# Designing a minibinder against bacterial NADH dehydrogenase: what each mutation does

The target is NADH dehydrogenase from Bacteria; the chain used here may be one domain of it.

Target sequence: MSDEKTSAIVEKYGTDESATLAALQDLQEALGYLPREALEDVSQKMEVPLSRVLSLATFFNAFSLKPKGKHHINVCMGTACHVRGAQLILEKLERELAIKTGDTTPDGNFSLDAVRCVGCCGLAPVIMVGDTFHGKLSLSKVPGVLKKYGK

Starting minibinder, 94 residues: GPEEEEFERLLREVVEFVRDFLGPEAADLFRSMVERNRKNKRGLKAILRLLKKMRAWIRAKIKKSKNPKRKRRYRKFRRAVKRFYLFFKRLLRR

The two are predicted to dock like this:
């Protein structure tokens, strides 16, 4: 879905590391979010460390202007968070909220997204609820976090 | 020189607001991102796009906030980002 668009945008900038921010901005505008495959493609084709690409994408997600529910949840799915179980956290959230990633709960209280490039070292696994970070998460902590926001 | 001093002053102000609202990791990322991208016109344009998104985000937060003290802090943040935006816009016109 995104690989041809990603390749075209990344090829526009070449191996110029100084253009990484611009490339990610173009990709986010084209796709609405930054999928892991697109970020890996940028890292490979522009010869930029993946950690730097993921860090930039994390910052972009903090300023997303796509609110859906009263409390918008972003799950970090970056390389460091993925290794520490972020997929399991995302799946737990989907079960607790009874929605799929990208959706909003029927009561409008929560919306859920996965962001594939959050490099929050030392906080993994981490989610954001609105502008608040909740780090060092485990599956057992997820319901307690949701109760703070009225689940 | 004077331009570099102005840059450092404006950067510090925005970084502190990013730290206050989004935490120290976000502040470090913002500083690094700006410093890496301010050395050429392509990077300057990318910084302007970033600051434009930040201004929109802050505007949305002001509209949704019910706390007057927090609204006032968001307005200060917005003004800091606007001054930084205008600094880079001036650099691009040269």
């Amino acid at each position: 879905m995104s690989d041809e668009k990603t390749s075209a945008i990344v090829e526009k900038y070449g191996t110029d590391e100084s253009a990484t921010l611009a490339a990610l901005q173009d990709l986010q505008e084209a796709l609405g979010y930054l999928p892991r495959e697109a970020l890996e493609d940028v890292s490979q084709k522009m010869e930029v460390p993946l950690s730097r690409v993921l860090s930039l994408a994390t910052f972009f997600n903090a300023f997303s202007l796509k609110p859906k529910g009263k409390h918008h949840i972003n799950v970090c799915m970056g390389t460091a968070c993925h290794v520490r179980g972020a997929q399991l956290i995302l799946e737990k959230l989907e079960r607790e909220l009874a929605i799929k990633t990208g959706d909003t709960t029927p009561d409008g209280n929560f919306s859920l997204d996965a962001v594939r490039c959050v490099g929050c070292c030392g906080l993994a696994p981490v989610i954001m609820v609105g502008d608040t970070f909740h780090g060092k998460l485990s599956l057992s902590k997820v319901p307690g976090v949701l109760k703070k926001y009225g689940k | 020189g004077p331009e570099e001093e102005e840059f450092e002053r404006l950067l510090r102000e925005v970084v502190e607001f990013v730290r206050d609202f989004l935490g120290p990791e976000a502040a470090d990322l913002f500083r690094s991102m700006v410093e890496r991208n301010r050395k050429n016109k392509r990077g300057l344009k990318a910084i302007l796009r970033l600051l434009k998104k930040m201004r929109a985000w802050i505007r949305a937060k002001i509209k949704k906030s019910k706390n007057p003290k927090r609204k006032r802090r968001y307005r200060k943040f917005r003004r800091a980002v606007k001054r930084f935006y205008l600094f880079f816009k001036r650099l691009l016109r040269r």

Every structure and every binding outcome described below comes from a structure prediction model, and none of it has been measured in a laboratory.

## Helices 2 and 3 against the target's helical face

The first round combines N37Y + N40Y + R42F + L50G. In the starting binder, Asn37 on helix 2 packs against target Leu21, and Asn40, in the loop that follows, only grazes target Ser18. Arg42 on helix 3 packs on target Tyr13 and Ala19 and forms a salt bridge with target Asp16, while Leu50, further along that helix, covers target Phe59. The modelled interface deteriorates sharply, and the starting design remains the incumbent. The model no longer places the binder reliably, so there are no new contacts to read. One likely contributor is R42F, since Phe cannot offer Asp16 a positive charge, but four mutations arrive together and none can be blamed alone.

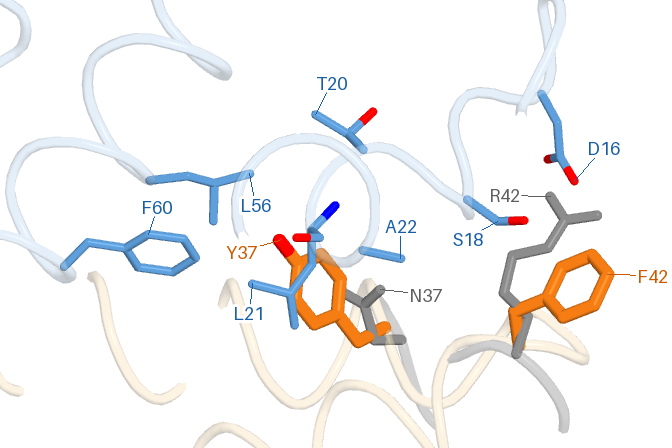
Close-up of R42F and N37Y, the variant laid onto the earlier design's pose, with old side chains gray, new ones orange and target residues, including Asp16, Ser18 and Leu21, blue. Throughout, dashed lines are the polar contacts of just the one model drawn; the text goes by what most predictions agree on, which may be fewer bonds.

Round two pairs F21L on helix 1 with K61Q near the far end of helix 3. Neither Phe21 nor Lys61 has a lasting contact with the target. Predicted affinity rises, and both mutations are carried forward. Leu21 and Gln61 still make no steady contact themselves, but nearby binder residues gain some: Leu22 now reaches target Ala62, and Leu29 reaches target Leu56. A small adjustment in how the helices sit could explain this, though the contacts don't show which mutation matters.

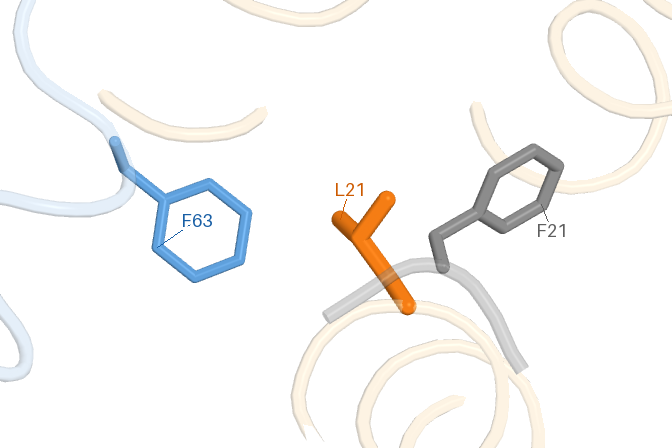
Close-up of F21L, with target Phe63 drawn.

Next come A26L + L50Y + A56L + W57V. In the incumbent, Ala26 on helix 2 and Leu50 on helix 3 both pack on target Phe59. Also on helix 3, Ala56 skims target Leu65 and Trp57 lies against target Phe63. This set is predicted to destabilize the complex severely, so the incumbent stays. No dependable pose comes back. Val is much smaller than Trp and may leave Phe63 poorly covered, but the other three changes could matter just as much.

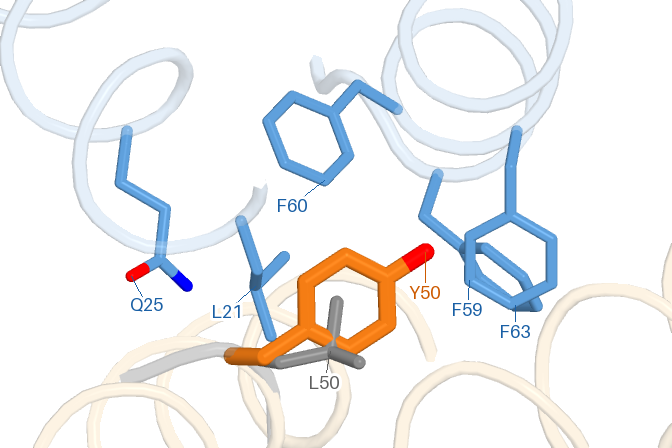
Close-up of L50Y, the variant laid onto the earlier design's pose, with target Leu21, Gln25, Phe59, Phe60 and Phe63 drawn.

## From Leu22 on helix 1 to Ala46 on helix 3

L22N + R49Q touches two busy positions. Leu22 packs on target Ala62 and Phe63. Arg49 forms salt bridges with target Asp26 and Glu29, and its side chain also hydrogen-bonds to the backbone of target Gln25. Binding is predicted to diminish greatly, and the incumbent is kept. The model loses its grip on the binding pose. Gln is polar but uncharged, so it cannot replace Arg49's two salt bridges, which is a plausible part of the loss; L22N may add to it.

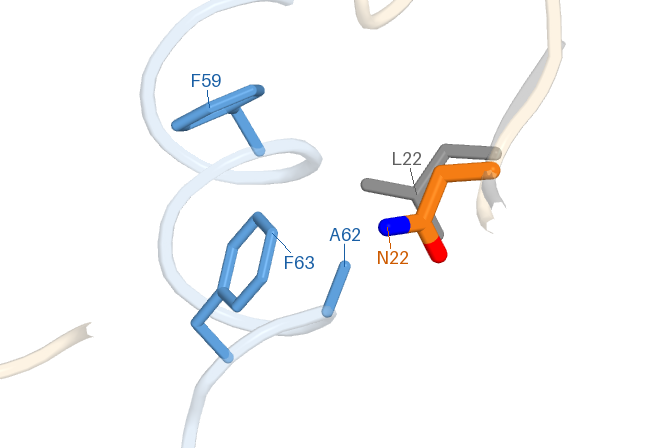
Close-up of L22N, the variant laid onto the earlier design's pose, with target Phe59, Ala62 and Phe63 drawn.

K64R is tried alone. Lys64 sits late in helix 3 and has no steady target contact. The modelled interaction holds level, so the incumbent doesn't change. Arg64 comes near target Lys68, a like charge, while binder Leu50 picks up packing on target Phe60. Swapping one positive side chain for another at the edge probably alters little.

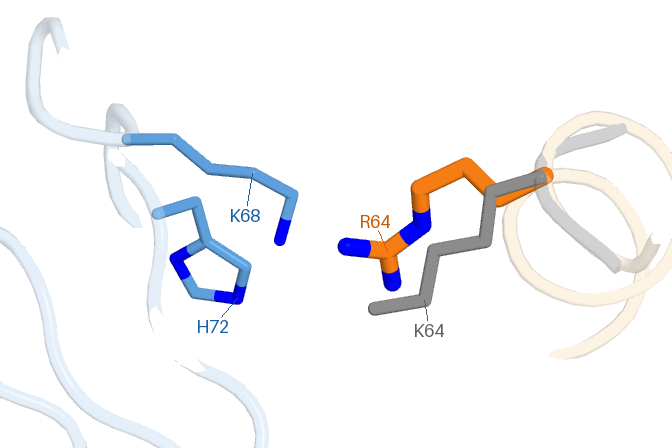
Close-up of K64R, the old binder laid onto the new pose, with target Lys68 and His72 drawn.

The following round makes A46G + I47V + L50I + F77P. Ala46 on helix 3 packs on target Leu21 and Ala22, and its backbone hydrogen-bonds to target Gln25. Its neighbor Ile47 grazes Leu21, Leu50 packs on target Phe59, and Phe77 on helix 4 has no lasting target contact. The modelled interface gets far weaker, and the incumbent holds its place. No trustworthy pose emerges. Proline commonly disrupts helices, so F77P may damage the binder's own fold, although the three helix 3 mutations are not cleared by that.

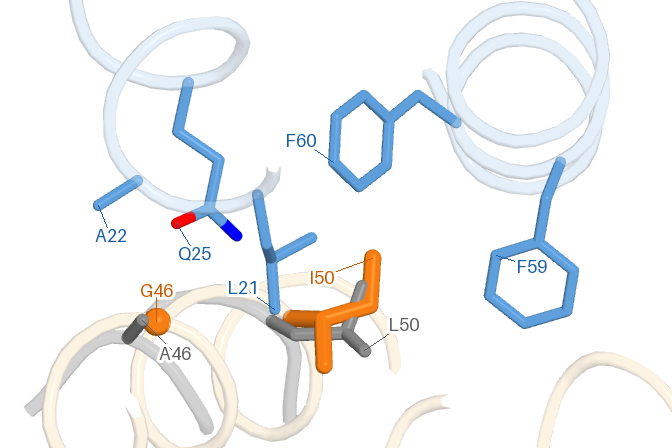
Close-up of L50I and A46G, with target Leu21, Ala22, Gln25, Phe59 and Phe60 drawn.

## Arg42, Arg36 and the target's Asp16 corner

R42W + W57Y changes two large side chains on helix 3. Arg42 packs on target Tyr13 and Ala19, pairs with target Asp16 and hydrogen-bonds to target Ser18; Trp57 packs on target Phe63. Predicted affinity falls, and the incumbent survives. Tyr57 still covers Phe63, while Trp42 packs on target Lys12 and Tyr13. What goes missing is the charge pairing with Asp16, which probably costs more than the new aromatic packing returns.

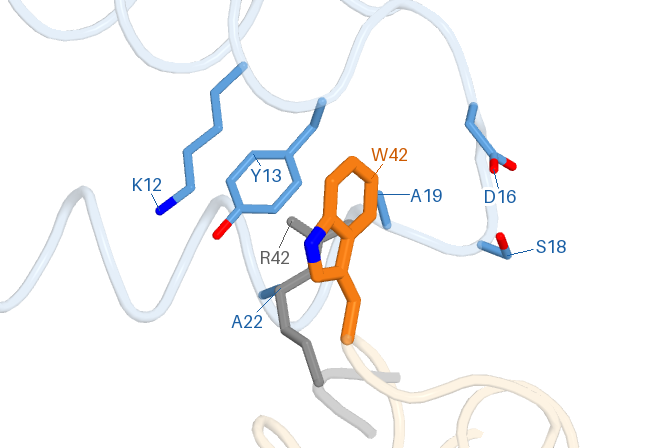
Close-up of R42W, with target Lys12, Tyr13, Asp16, Ser18, Ala19 and Ala22 drawn.

L22F + R36Y is next. Leu22 packs on target Ala62 and Phe63, and Arg36 on helix 2 sits close to target Arg52, a like charge. The complex is predicted to be strongly destabilized, leaving the incumbent in place. With no reliable pose, there are no contacts to explain why. Both positions receive a bulky ring that may not fit, but the round cannot separate them.

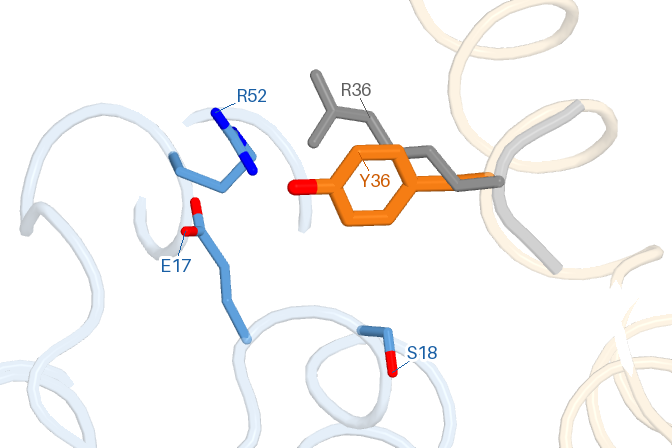
Close-up of R36Y, the variant laid onto the earlier design's pose, with target Glu17, Ser18 and Arg52 drawn.

A26Q + R36K + A46L + I47M spans helices 2 and 3. Ala26 packs on target Phe59, Arg36 is near target Arg52, Ala46 packs on target Leu21 and Ala22 with its backbone bonded to target Gln25, and Ile47 brushes Leu21. The modelled interaction weakens, and the incumbent carries on. The binder shifts. Gln26 keeps Phe59 and Lys36 finds target Ser18, but Leu46 packs on Ala22 and Gln25 without the backbone hydrogen bond, and Met47 has no steady contact. Leu is larger than Ala, and may push helix 3 away from the target here.

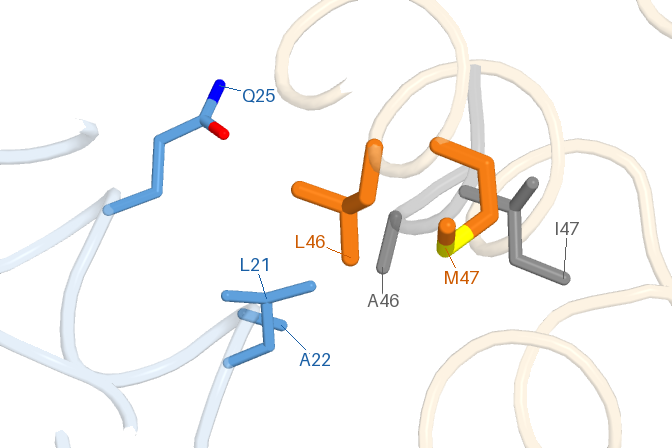
Close-up of A46L and I47M, with target Leu21, Ala22 and Gln25 drawn.

R42A stands alone, so it tests Arg42 directly: its salt bridge with target Asp16, its hydrogen bond to target Ser18 and its packing on target Tyr13 and Ala19. Predicted binding drops by a large margin, and the incumbent remains. The model finds no settled pose. Ala has neither the charge nor the length to replace those contacts, which suggests that Arg42 is a major anchor.

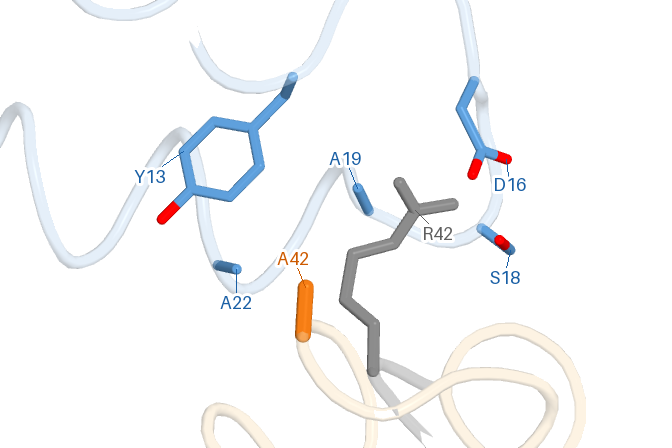
Close-up of R42A, with target Tyr13, Asp16, Ser18, Ala19 and Ala22 drawn.

## Helices 1 and 2 around target Arg52 and Phe59

S32D is another single mutation. Ser32, on helix 2, makes no steady target contact. The modelled interface improves, and S32D joins the incumbent. Asp32 forms a salt bridge with target Arg52, and binder Lys53 gains packing on target Phe60. Placing a negative charge beside a positive one is the likely reason.

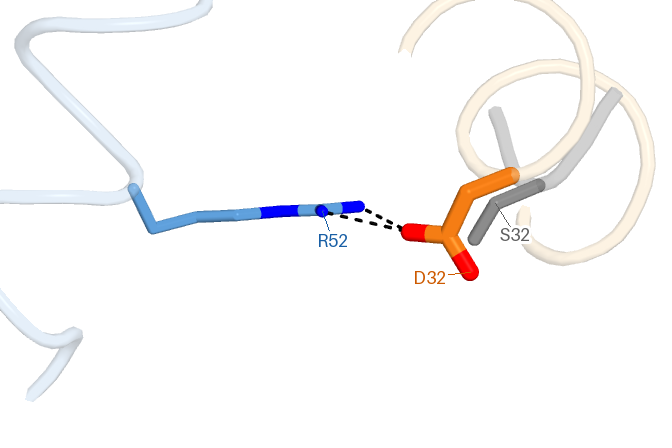
Close-up of S32D, with target Arg52 drawn.

Now L22Q + A26K + R36L + K64R. Leu22 packs on target Ala62 and Phe63, and Ala26 on target Phe59. Arg36 pairs with target Glu17 but still sits near the like charge of target Arg52; Lys64 has no steady contact. The group is predicted to boost binding, and all four mutations are carried forward. The pose shifts. Gln22 hydrogen-bonds to the backbone of target Phe60 and packs on its ring, while Lys26 packs on target Ser55 and Phe59 and hydrogen-bonds to target Thr58. Leu36 packs on Glu17 and target Ser18, and Arg64 just grazes target Cys117. The new polar contacts from helices 1 and 2 plausibly help, though the credit can't be divided.

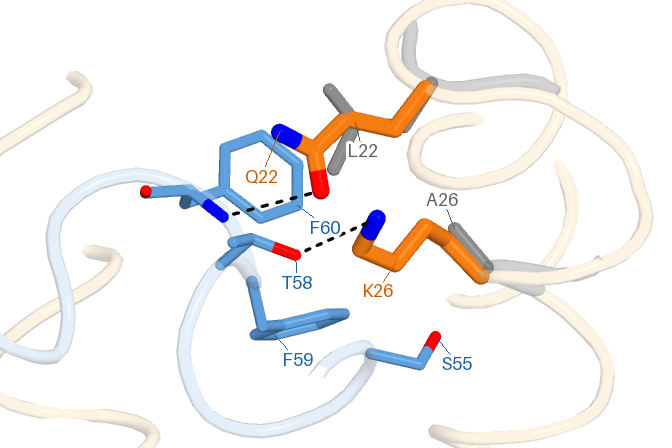
Close-up of L22Q and A26K, the old binder laid onto the new pose, with target Ser55, Thr58, Phe59 and Phe60 drawn.

Q22L + L29V + N37H + L50Q starts from that new incumbent. Gln22 has its contacts with target Phe60, and Leu29 on helix 2 packs on target Arg52, Ser55 and Leu56. Asn37's side chain hydrogen-bonds to the backbone of target Ser18, and Leu50 packs on target Leu21 and Phe59. Predicted affinity falls steeply, and the incumbent stands. Leu22 keeps only packing on Phe60, and Val29 packs on Ser55 and Phe59. His37 actually gains contacts, with target Ser18, Ala19 and Leu21, whereas Gln50 merely skims its surroundings. A polar side chain at 50 suits this greasy patch poorly, which may be part of the answer.

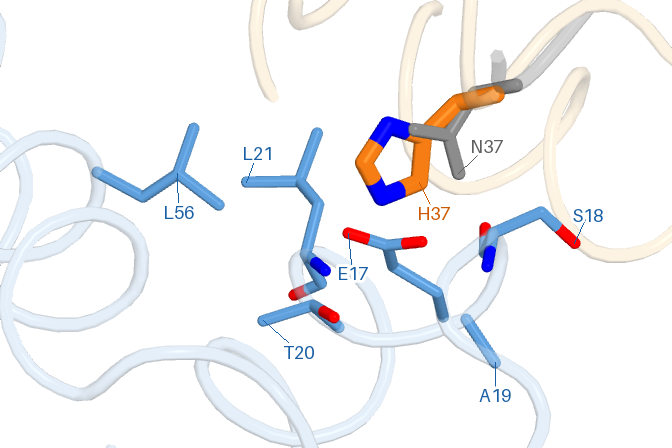
Close-up of N37H, the old binder laid onto the new pose, with target Glu17, Ser18, Ala19, Leu21 and Leu56 among the residues drawn.

L44Q follows, on a part of helix 3 where Leu44 has no steady target contact. The prediction is essentially unchanged, and the incumbent is retained. Gln44 doesn't touch the target steadily either, so a neutral result is unsurprising.

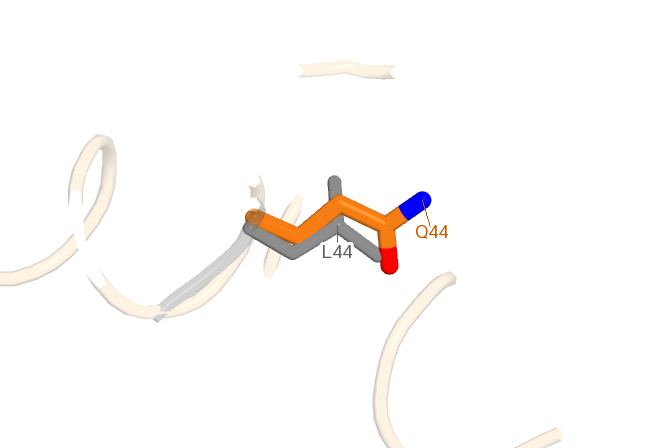
Close-up of L44Q, the old binder laid onto the new pose, with no target residue close enough to be drawn.

Q22E + L29V + D32E + R59K revisits helices 1 and 2. Gln22 bonds to the backbone of target Phe60, Leu29 packs on target Arg52, Ser55 and Leu56, Asp32 pairs with Arg52, and Arg59 on helix 3 has no steady contact. The complex is predicted to be destabilized, and the incumbent is not replaced. Glu32 keeps the salt bridge and Lys59 remains uninvolved. Glu22, however, retains only packing on Phe60, and Val29 only packing on Ser55. Val is smaller than Leu, so thinner packing may contribute, alongside the lost hydrogen bond at 22.

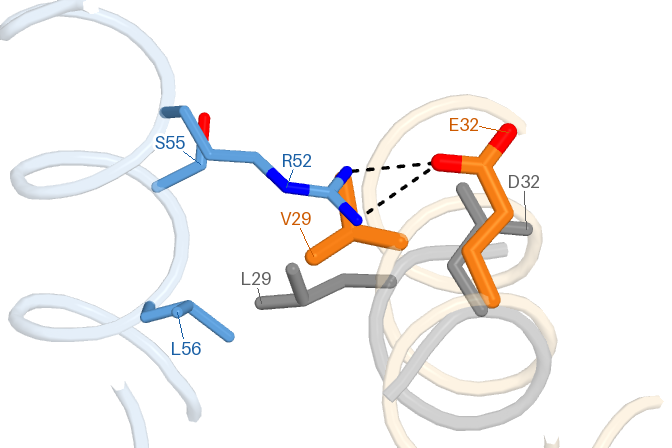
Close-up of L29V and D32E, with target Arg52, Ser55 and Leu56 drawn.

The overall best is therefore the design carrying F21L + L22Q + A26K + S32D + R36L + K61Q + K64R, and its modelled interface is far stronger than the starting one.

Final binder sequence: GPEEEEFERLLREVVEFVRDLQGPEKADLFRDMVELNRKNKRGLKAILRLLKKMRAWIRAQIKRSKNPKRKRRYRKFRRAVKRFYLFFKRLLRR

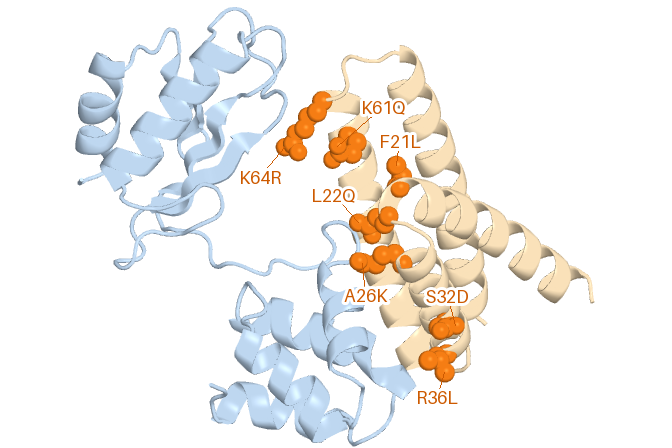
The whole final complex, target pale blue and binder pale orange, with the side chains that differ from the start shown as orange spheres.

## What this target wants from a binder

The predictions favor positive charge on helix 3 facing the target's acidic residues. Arg42, opposite Asp16, has the clearest support, because Ala alone there is heavily penalized. Arg49, opposite Asp26 and Glu29, looks similar, but its only replacement came with another mutation. On helix 2, a negative charge at 32 answers target Arg52: Asp helps on its own, and Glu keeps the salt bridge.

Around target Phe59 and Phe60, the best design mixes packing with hydrogen bonds. Gln22 and Lys26 do both, while Leu29 and Leu50 supply greasy contact. Replacements at 29 and 50 appear only in weaker groups, so keeping Leu is sensible rather than proven. Leu36 suits the spot by Glu17 and Ser18, again as part of a group. Small Ala46 lets helix 3 sit close to target Leu21 and Ala22; both Gly and Leu there belong to weaker sets. Trp57 is also best left alone, with the same caveat.

What to avoid, on these predictions, is an uncharged residue at 42, and probably proline within helix 4. Positions 44 and 64 have little effect when changed alone, so they offer room for other design needs.